Minibinder mutations against a putative DNA-binding transcriptional regulator

The starting binder covered a mostly helical patch of aromatic and aliphatic side chains, bordered by polar ones, on a putative DNA-binding transcriptional regulator from Alphaproteobacteria. All structures and binding changes described here were computed from modelled interfaces, and none was measured.

Target sequence, possibly a single domain of the protein: MRAVTVAGMSMSVFHRRFKAITGLSPLQYQKHIRLHDARRRLITKRSEAATVAYAVGYESVSQFSREYKRLFGAPPRQDAGRQSIVAPAP

Starting minibinder, 94 residues: SEDERLDKPILDVLDALAELIKSAIAKGKKKAATGAKKYIGIVVGILEKRYGEVPKIRKIVTKLKSAVENEPPTKTFLEKSLKYVKQIEKAIMS

Backbone model:
């Protein structure tokens, strides 16, 4: 390959190097951070899933719900219900 | 020393980011500049995590973060960001 700096090559190199240090592509990493932030808000503030989705930067509640479920194993509403804060019995 | 093992991979990411920014400047397209700005912001997060307790580097990272948060993805923003990326690389290697 000739020594050529092309926009596609620069993005590809960046993605590879970023993935080497984080284990995730840059966009997957951003989604990972957003979803963990969203989960924290749902559990601690008992906010509606749609409100949280938009607050963390999703444009689609359906996309948010699918990606949330993929990462945490359950949809946002169901997961937040199971994670409700209850004092342990003595 | 375990933290120092991250310096080389991070320098590799910063080199690649610098090339991405240079490419976006050369293209002169809003889409390329917007994409570069997004990736700059993601890398700022990594730099804050690794160098948040290194005052010399943290100071420069804070300036880059402020630019990402407050400036539109213009050529001026990209040129400023490239300057900060190179300064951060130099600070890591010193």
């Amino acid at each position: 390959m000739r020594a050529v700096t092309v926009a596609g090559m620069s993005m590809s190199v960046f993605h590879r190097r970023f993935k080497a240090i984080t284990g995730l592509s840059p966009l997957q990493y951003q989604k990972h951070i957003r979803l963990h932030d969203a989960r924290r808000r749902l559990i601690t503030k008992r906010s509606e899933a749609a409100t949280v989705a938009y607050a963390v930067g999703y444009e689609s509640v359906s996309q948010f719900s699918r990606e949330y479920k993929r990462l945490f194993g359950a949809p946002p509403r169901q997961d937040a219900g199971r994670q409700s804060i209850v004092a342990p019995a003595p | 020393s375990e933290d120092e093992r991250l310096d080389k991979p991070i320098l590799d990411v910063l080199d690649a980011l610098a090339e991405l920014i240079k490419s976006a400047i050369a293209k002169g397209k809003k889409k390329a500049a917007t994409g570069a700005k997004k990736y700059i912001g993601i890398v700022v997060g990594i730099l804050e995590k690794r160098y948040g307790e290194v005052p010399k580097i943290r100071k420069i990272v804070t300036k880059l973060k402020s630019a990402v948060e407050n400036e539109p993805p213009t050529k001026t923003f990209l040129e400023k960001s490239l300057k900060y990326v190179k300064q951060i690389e130099k600070a890591i290697m010193s």

In the binder's first helix, V13, A16, L17 and L20 lay along target M11, F14, R17, F18 and I21. In its second, K38, Y39, I42 and I46 shared part of that patch and extended to target P26, L27, Y29 and Q30. Every mutation was in the binder, and each mutant was compared with its parent, the best design up to that point.

1. D12Y and V13K replaced an aspartate that grazed target R17 and a valine resting on target F18 and I21. The calculation disfavored the pair, and it was dropped. The mutant could not be placed reliably on the target. Burying a lysine against nonpolar side chains was a plausible cause, although the two mutations were not separated.

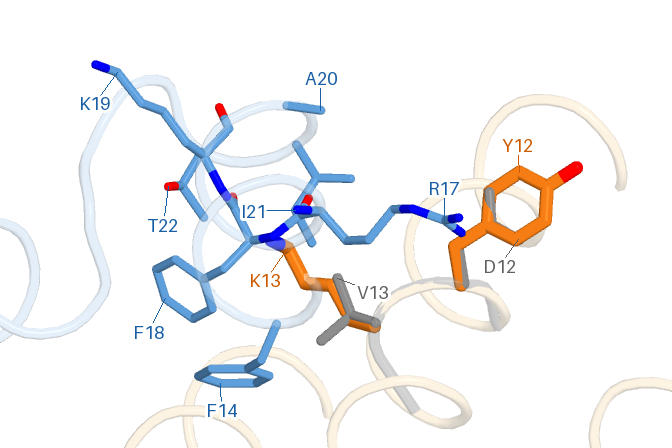
D12Y and V13K overlaid on the parent's pose near target R17, F18 and I21, with old side chains gray, new ones orange and target residues blue. In every panel, a dashed line is a polar contact in that particular model; the text goes by what most predictions agree on, which may be fewer bonds.

2. I46W enlarged a second-helix residue that touched target F18. It was predicted to boost binding, and the mutant became the parent. The tryptophan kept F18 and added target I21, T22 and Y29, while the backbone of binder D12 gained a hydrogen bond to target R17. The broad ring probably covered more of the hydrophobic patch in this pose.

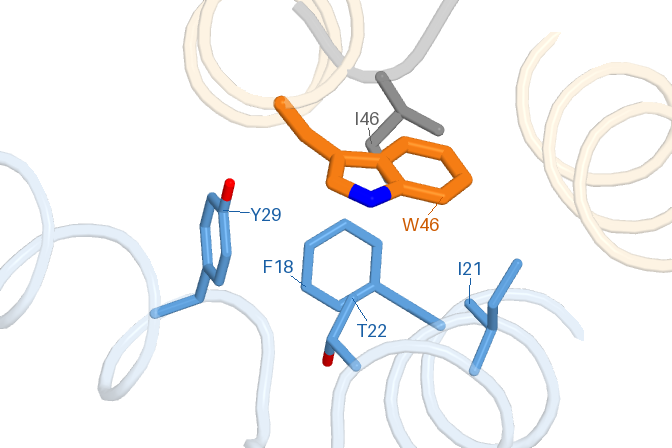
I46W with target F18, I21, T22 and Y29.

3. D12R reversed the charge of a residue that lay against target R17 and hydrogen-bonded to it through the binder backbone. Predicted binding diminished, so the parent was kept. No dependable pose emerged, but repulsion between the neighboring arginines was a likely explanation.

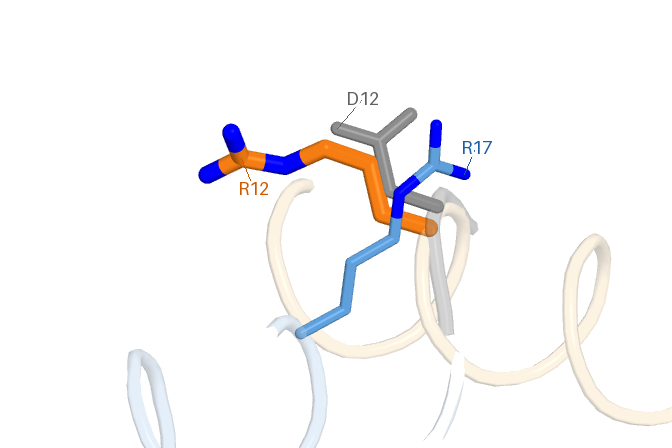
D12R overlaid on the parent's pose beside target R17.

4. L20F and W46M changed a leucine touching target M11 and F14 and the tryptophan spanning target F18, I21, T22 and Y29. The calculation was essentially indifferent, and neither mutation was retained. The phenylalanine added target M9 and S10, whereas the methionine gave up I21 and T22. Gains and losses, including several elsewhere in the interface, may have cancelled.

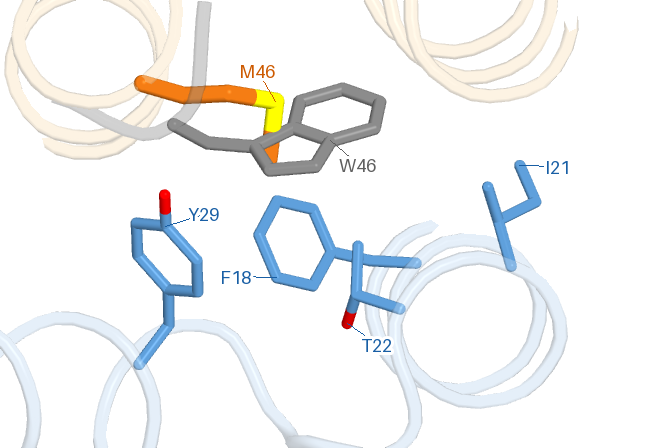
W46M with target F18, I21, T22 and Y29.

5. Y39E removed a second-helix tyrosine that nestled among target M11, F14, H15 and P26 and hydrogen-bonded to H15. This mutant was strongly disfavored by the calculation and discarded. Its placement was uncertain. Glutamate presumably could not replace the ring's packing and brought a charge into largely nonpolar surroundings.

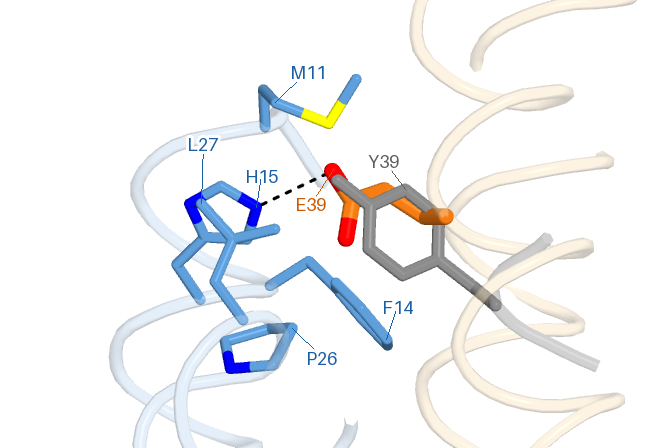
Y39E with target M11, F14, H15, P26 and L27.

6. P9I and D12K altered a first-helix proline touching target I21 and the aspartate against target R17. Together they were predicted to diminish binding, and the parent stood. No reliable complex was obtained. As with D12R, a positive charge near R17 may have been unwelcome, though P9I could also have contributed.

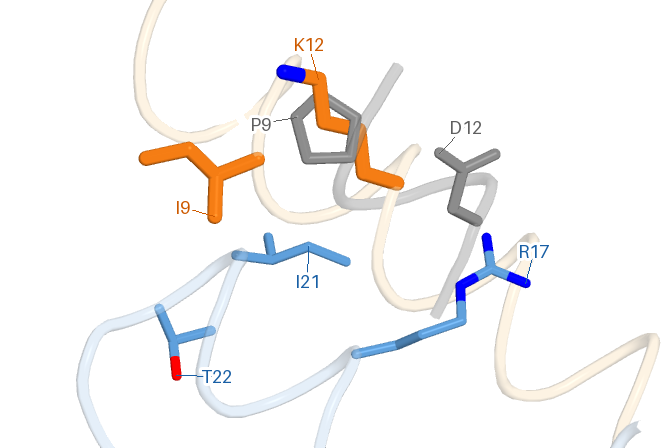
P9I and D12K with target R17, I21 and T22.

7. W46I and K49G restored isoleucine where tryptophan had covered target F18, I21, T22 and Y29, and removed a lysine that only brushed target Y29 and I33. The calculation favored the combination, and both were carried forward. The binder shifted, setting its I46 against target F18, Y29 and Q30 and its G49 close to target I33, D37 and R40. Binder D3 gained a salt bridge to target R40 and binder L6 met target I33, while binder D12 lost its hydrogen bond. Because this mutant differed from the start only by K49G, the glycine accounted for the gain over that design, perhaps by allowing a closer approach.

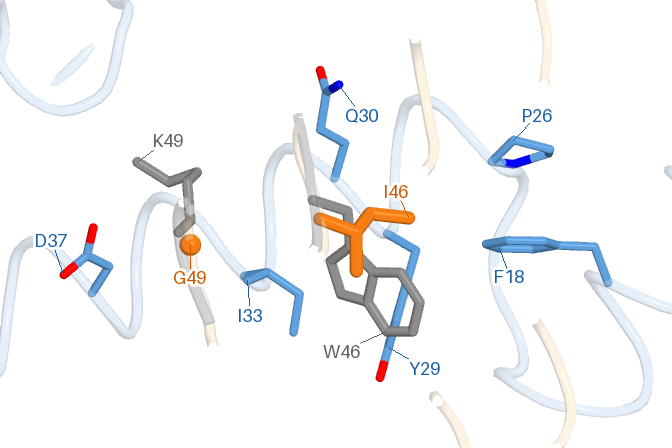
W46I and K49G near target F18, Y29, Q30, I33 and D37, with the old binder overlaid on the new pose.

8. L17K put lysine in place of a first-helix leucine that leaned on target F14. Computed binding diminished sharply, and the mutation was rejected. The model found no trustworthy pose. Leucine likely suited this aromatic neighbor because it could be shielded from water without the cost of burying a charge.

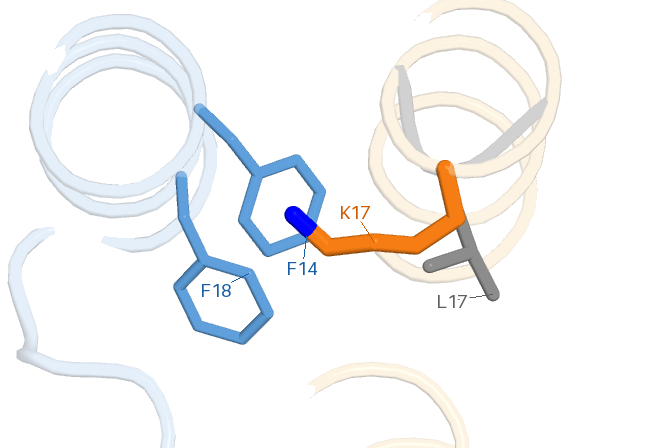
L17K overlaid on the parent's pose beside target F14 and F18.

9. G35W introduced tryptophan at a second-helix glycine that had scant contact with target M11. It was heavily disfavored by the calculation, leaving the parent in place. The tryptophan reached target L27, but the binder moved, recovering some older contacts while losing those from its D3 to target R40 and its L6 to target I33. The parent's pose apparently had no room for so large a ring.

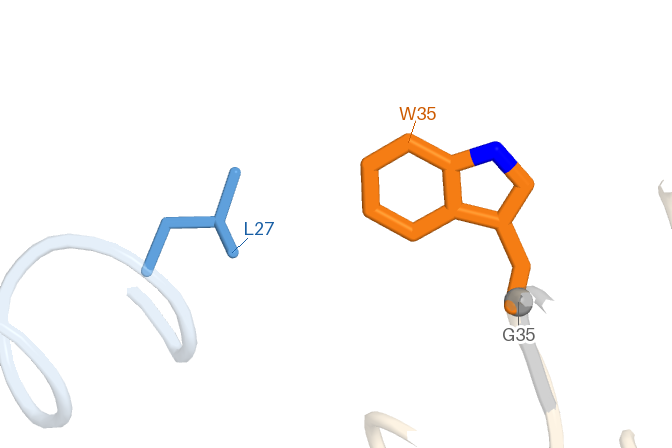
G35W beside target L27, with the old binder overlaid on the new pose.

10. L6F exchanged the leucine touching target I33, near the start of the first helix, for phenylalanine. A boost in binding was predicted, making this the new parent. The ring met target H32 and H36 as well as I33, and binder R5 gained a hydrogen bond to H36. The larger, flat side chain probably reached histidines that leucine could not.

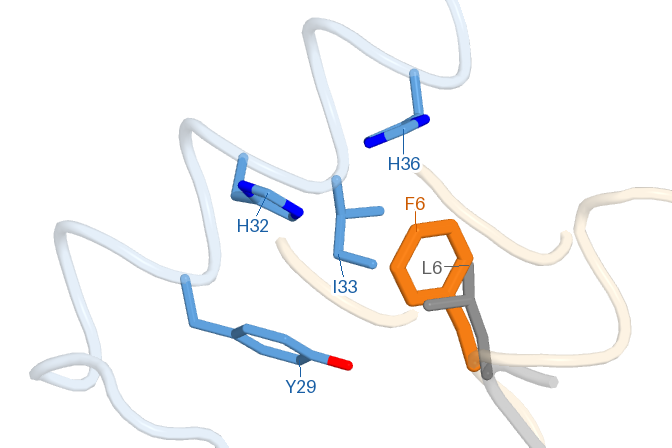
L6F with target Y29, H32, I33 and H36.

11. D12Y was now made alone, at an aspartate that in the current pose rested on target I21. Predicted binding hardly changed, and the aspartate stayed. Tyrosine kept the same neighbor, and a salt bridge appeared between binder E53 and target R40. This tolerance pointed toward V13K as the problem in the first mutant, although the parent had since changed.

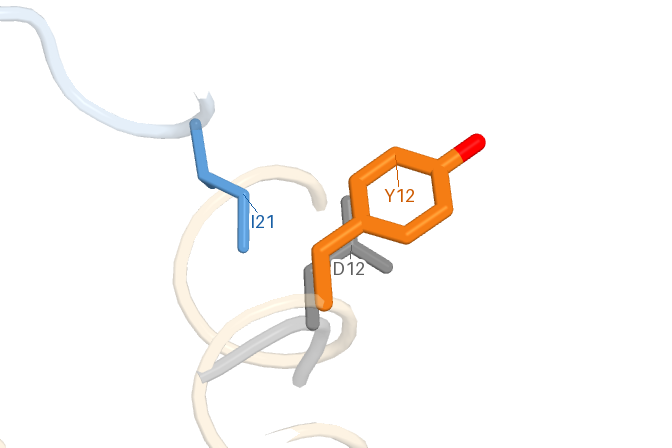
D12Y with target I21.

12. A16L lengthened a first-helix alanine that sat against target F14 and R17. The mutation was favored by the calculation and adopted. Leucine kept both contacts and extended to target M9, F18 and I21, suggesting that it filled hydrophobic space left empty by alanine. Elsewhere, binder K27 gained a hydrogen bond to the backbone of target M9, and binder V13 lost touch with target I21.

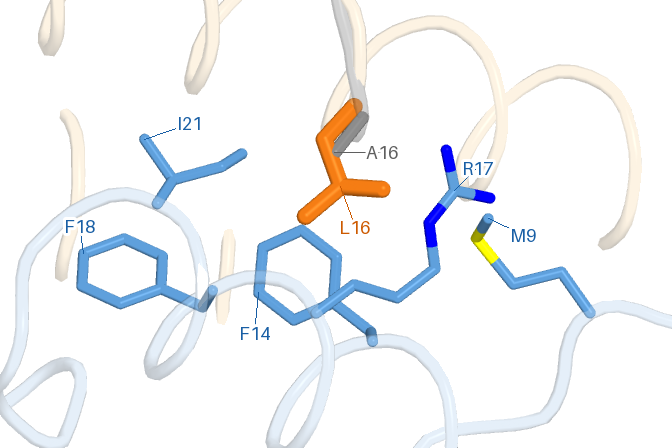
A16L with target M9, F14, R17, F18 and I21.

13. F6Q substituted glutamine for the ring lying across target H32, I33 and H36. It was predicted to diminish binding and was not kept. Glutamine found no lasting partner, and binder R5 lost its hydrogen bond to target H36. A flexible polar chain seemed a poor substitute for a rigid packing surface.

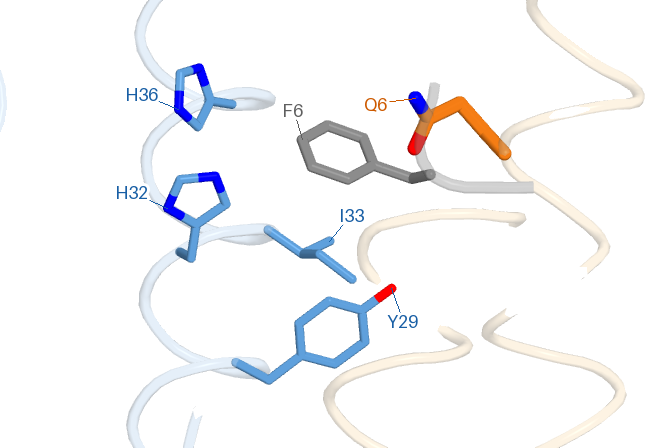
F6Q with target Y29, H32, I33 and H36.

14. F6L returned the same phenylalanine, with its contacts to target H32, I33 and H36, to leucine. The calculation disfavored the reversion, so phenylalanine remained. Leucine held only I33, and the hydrogen bond from binder R5 again disappeared. Hydrophobic character alone appeared less useful here than a ring able to reach the histidines.

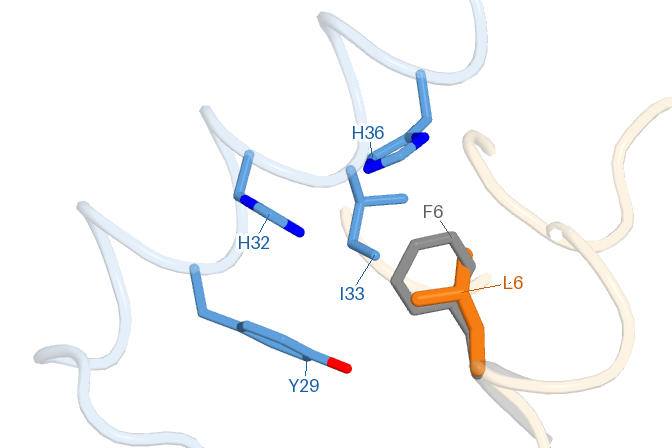
F6L with target Y29, H32, I33 and H36.

15. E19M replaced a first-helix glutamate that touched target M9 and formed a salt bridge with target R17. The mutant came out about level with the parent in the calculation and was set aside. Methionine contacted target V4, T5 and M9, and this extra packing may have offset the missing charge pair.

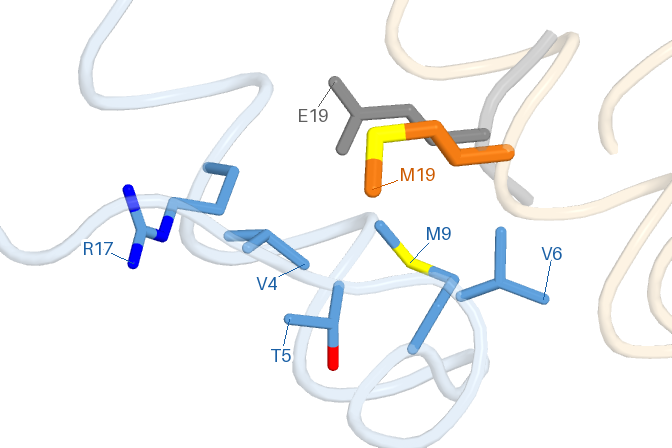
E19M with target V4, T5, V6, M9 and R17.

16. K27G removed a first-helix lysine that donated a hydrogen bond to the backbone of target M9. Little change in binding was predicted, and the parent was retained. Glycine made no persistent contact, while binder I42 gained packing against target Q30. The lysine's bond was probably worth little, as is common where water competes at the edge of an interface.

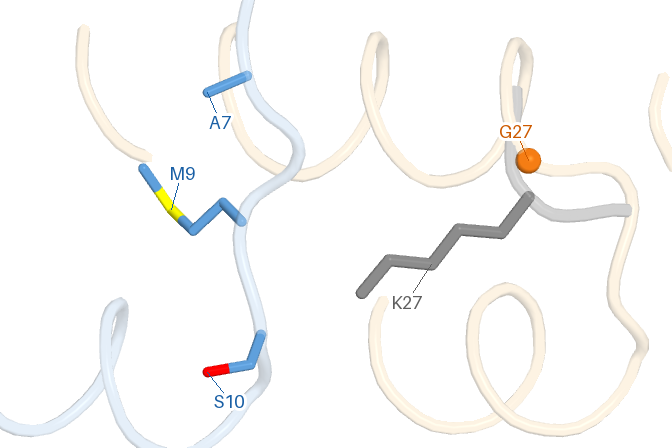
K27G with target A7, M9 and S10.

17. L16R and S23P changed the leucine surrounded by target M9, F14, R17, F18 and I21 and a serine hydrogen-bonded to the backbone of M9. The pair was predicted to diminish binding greatly and was discarded. No well-defined pose remained. Arginine may have forced a charge into the hydrophobic patch, and proline may have distorted the first helix, but their effects could not be told apart.

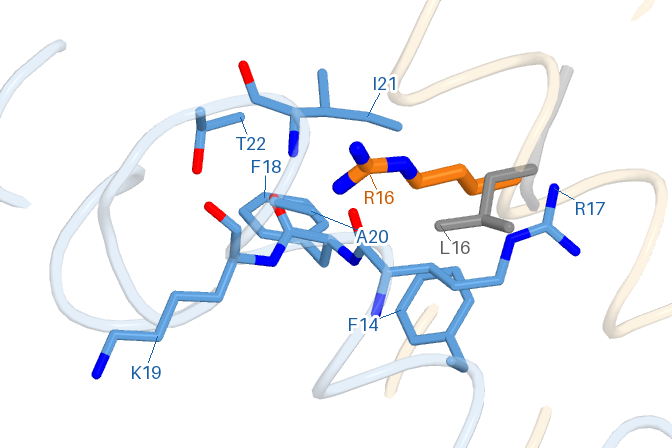
L16R overlaid on the parent's pose near target F14, R17, F18 and I21.

18. E53Q neutralized a loop glutamate that formed a salt bridge with target K45. It was neither favored nor disfavored by the calculation, so glutamate stayed. Glutamine settled against target R40 instead, and binder I42 added packing with target Q30. The salt bridge appeared to be replaceable.

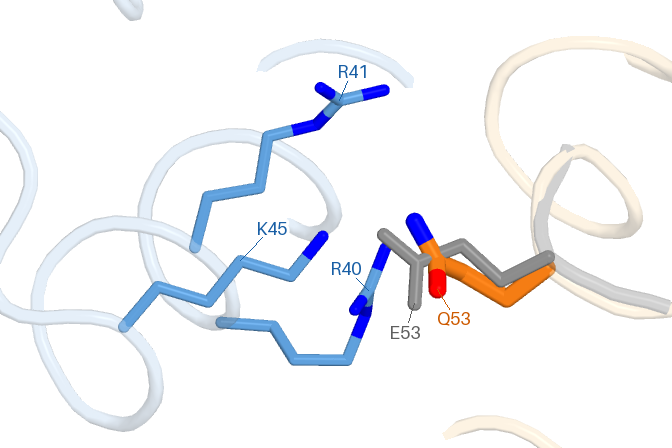
E53Q with target R40, R41 and K45.

19. E2H and K27T altered opposite ends of the first helix, where the glutamate paired with target R39 and the lysine bonded to the backbone of target M9. The calculation disfavored this mutant, and it was dropped. Neither new residue held a stable contact. Since K27G had been tolerated, the lost salt bridge was the likelier cause, though E2H was never tested alone.

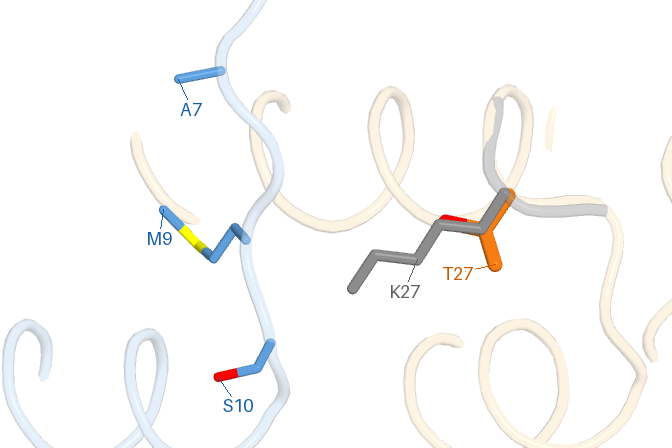
K27T with target A7, M9 and S10.

The best design overall was mutant 12, which carried L6F, A16L and K49G, with position 46 back at its original isoleucine. The calculation strongly favored it over the start, and its interface was modelled with confidence.

Final sequence: SEDERFDKPILDVLDLLAELIKSAIAKGKKKAATGAKKYIGIVVGILEGRYGEVPKIRKIVTKLKSAVENEPPTKTFLEKSLKYVKQIEKAIMS

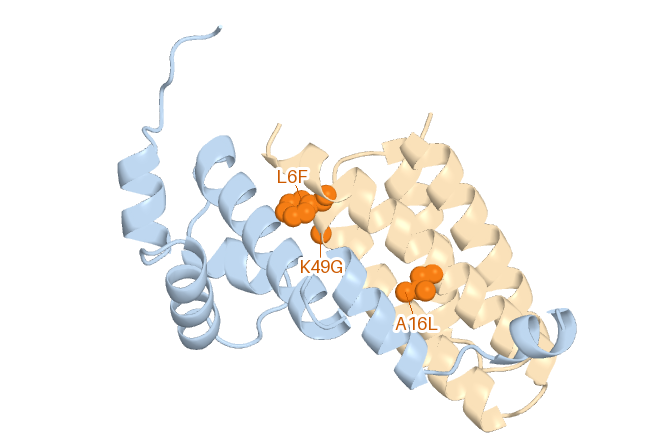
The final complex, with the target pale blue, the binder pale orange and the changes L6F, A16L and K49G as orange spheres.

The predictions favored a binder that covered the target's hydrophobic patch, centered on F14 and F18, with nonpolar or aromatic side chains. Binder V13, L16, L17, L20, Y39, I42 and I46 formed this core, with leucine preferred to alanine at 16. Tryptophan at 46 helped in the early pose but was not tried alongside G49. Beyond the core, the calculation preferred an aromatic ring at binder position 6, facing target H32, I33 and H36, and glycine over lysine at 49.

Acidic binder residues E2 and D3 complemented target R39 and R40, although neither contribution was isolated. The polar contacts of binder E19, K27 and E53 could each be given up with little predicted effect. The predictions argued against charge at binder positions 17 and 39, tryptophan at 35 and, at least in the early pose, positive charge at 12. Charge at 13 or 16 and proline at 23 also looked best avoided, on the weaker evidence of double mutants.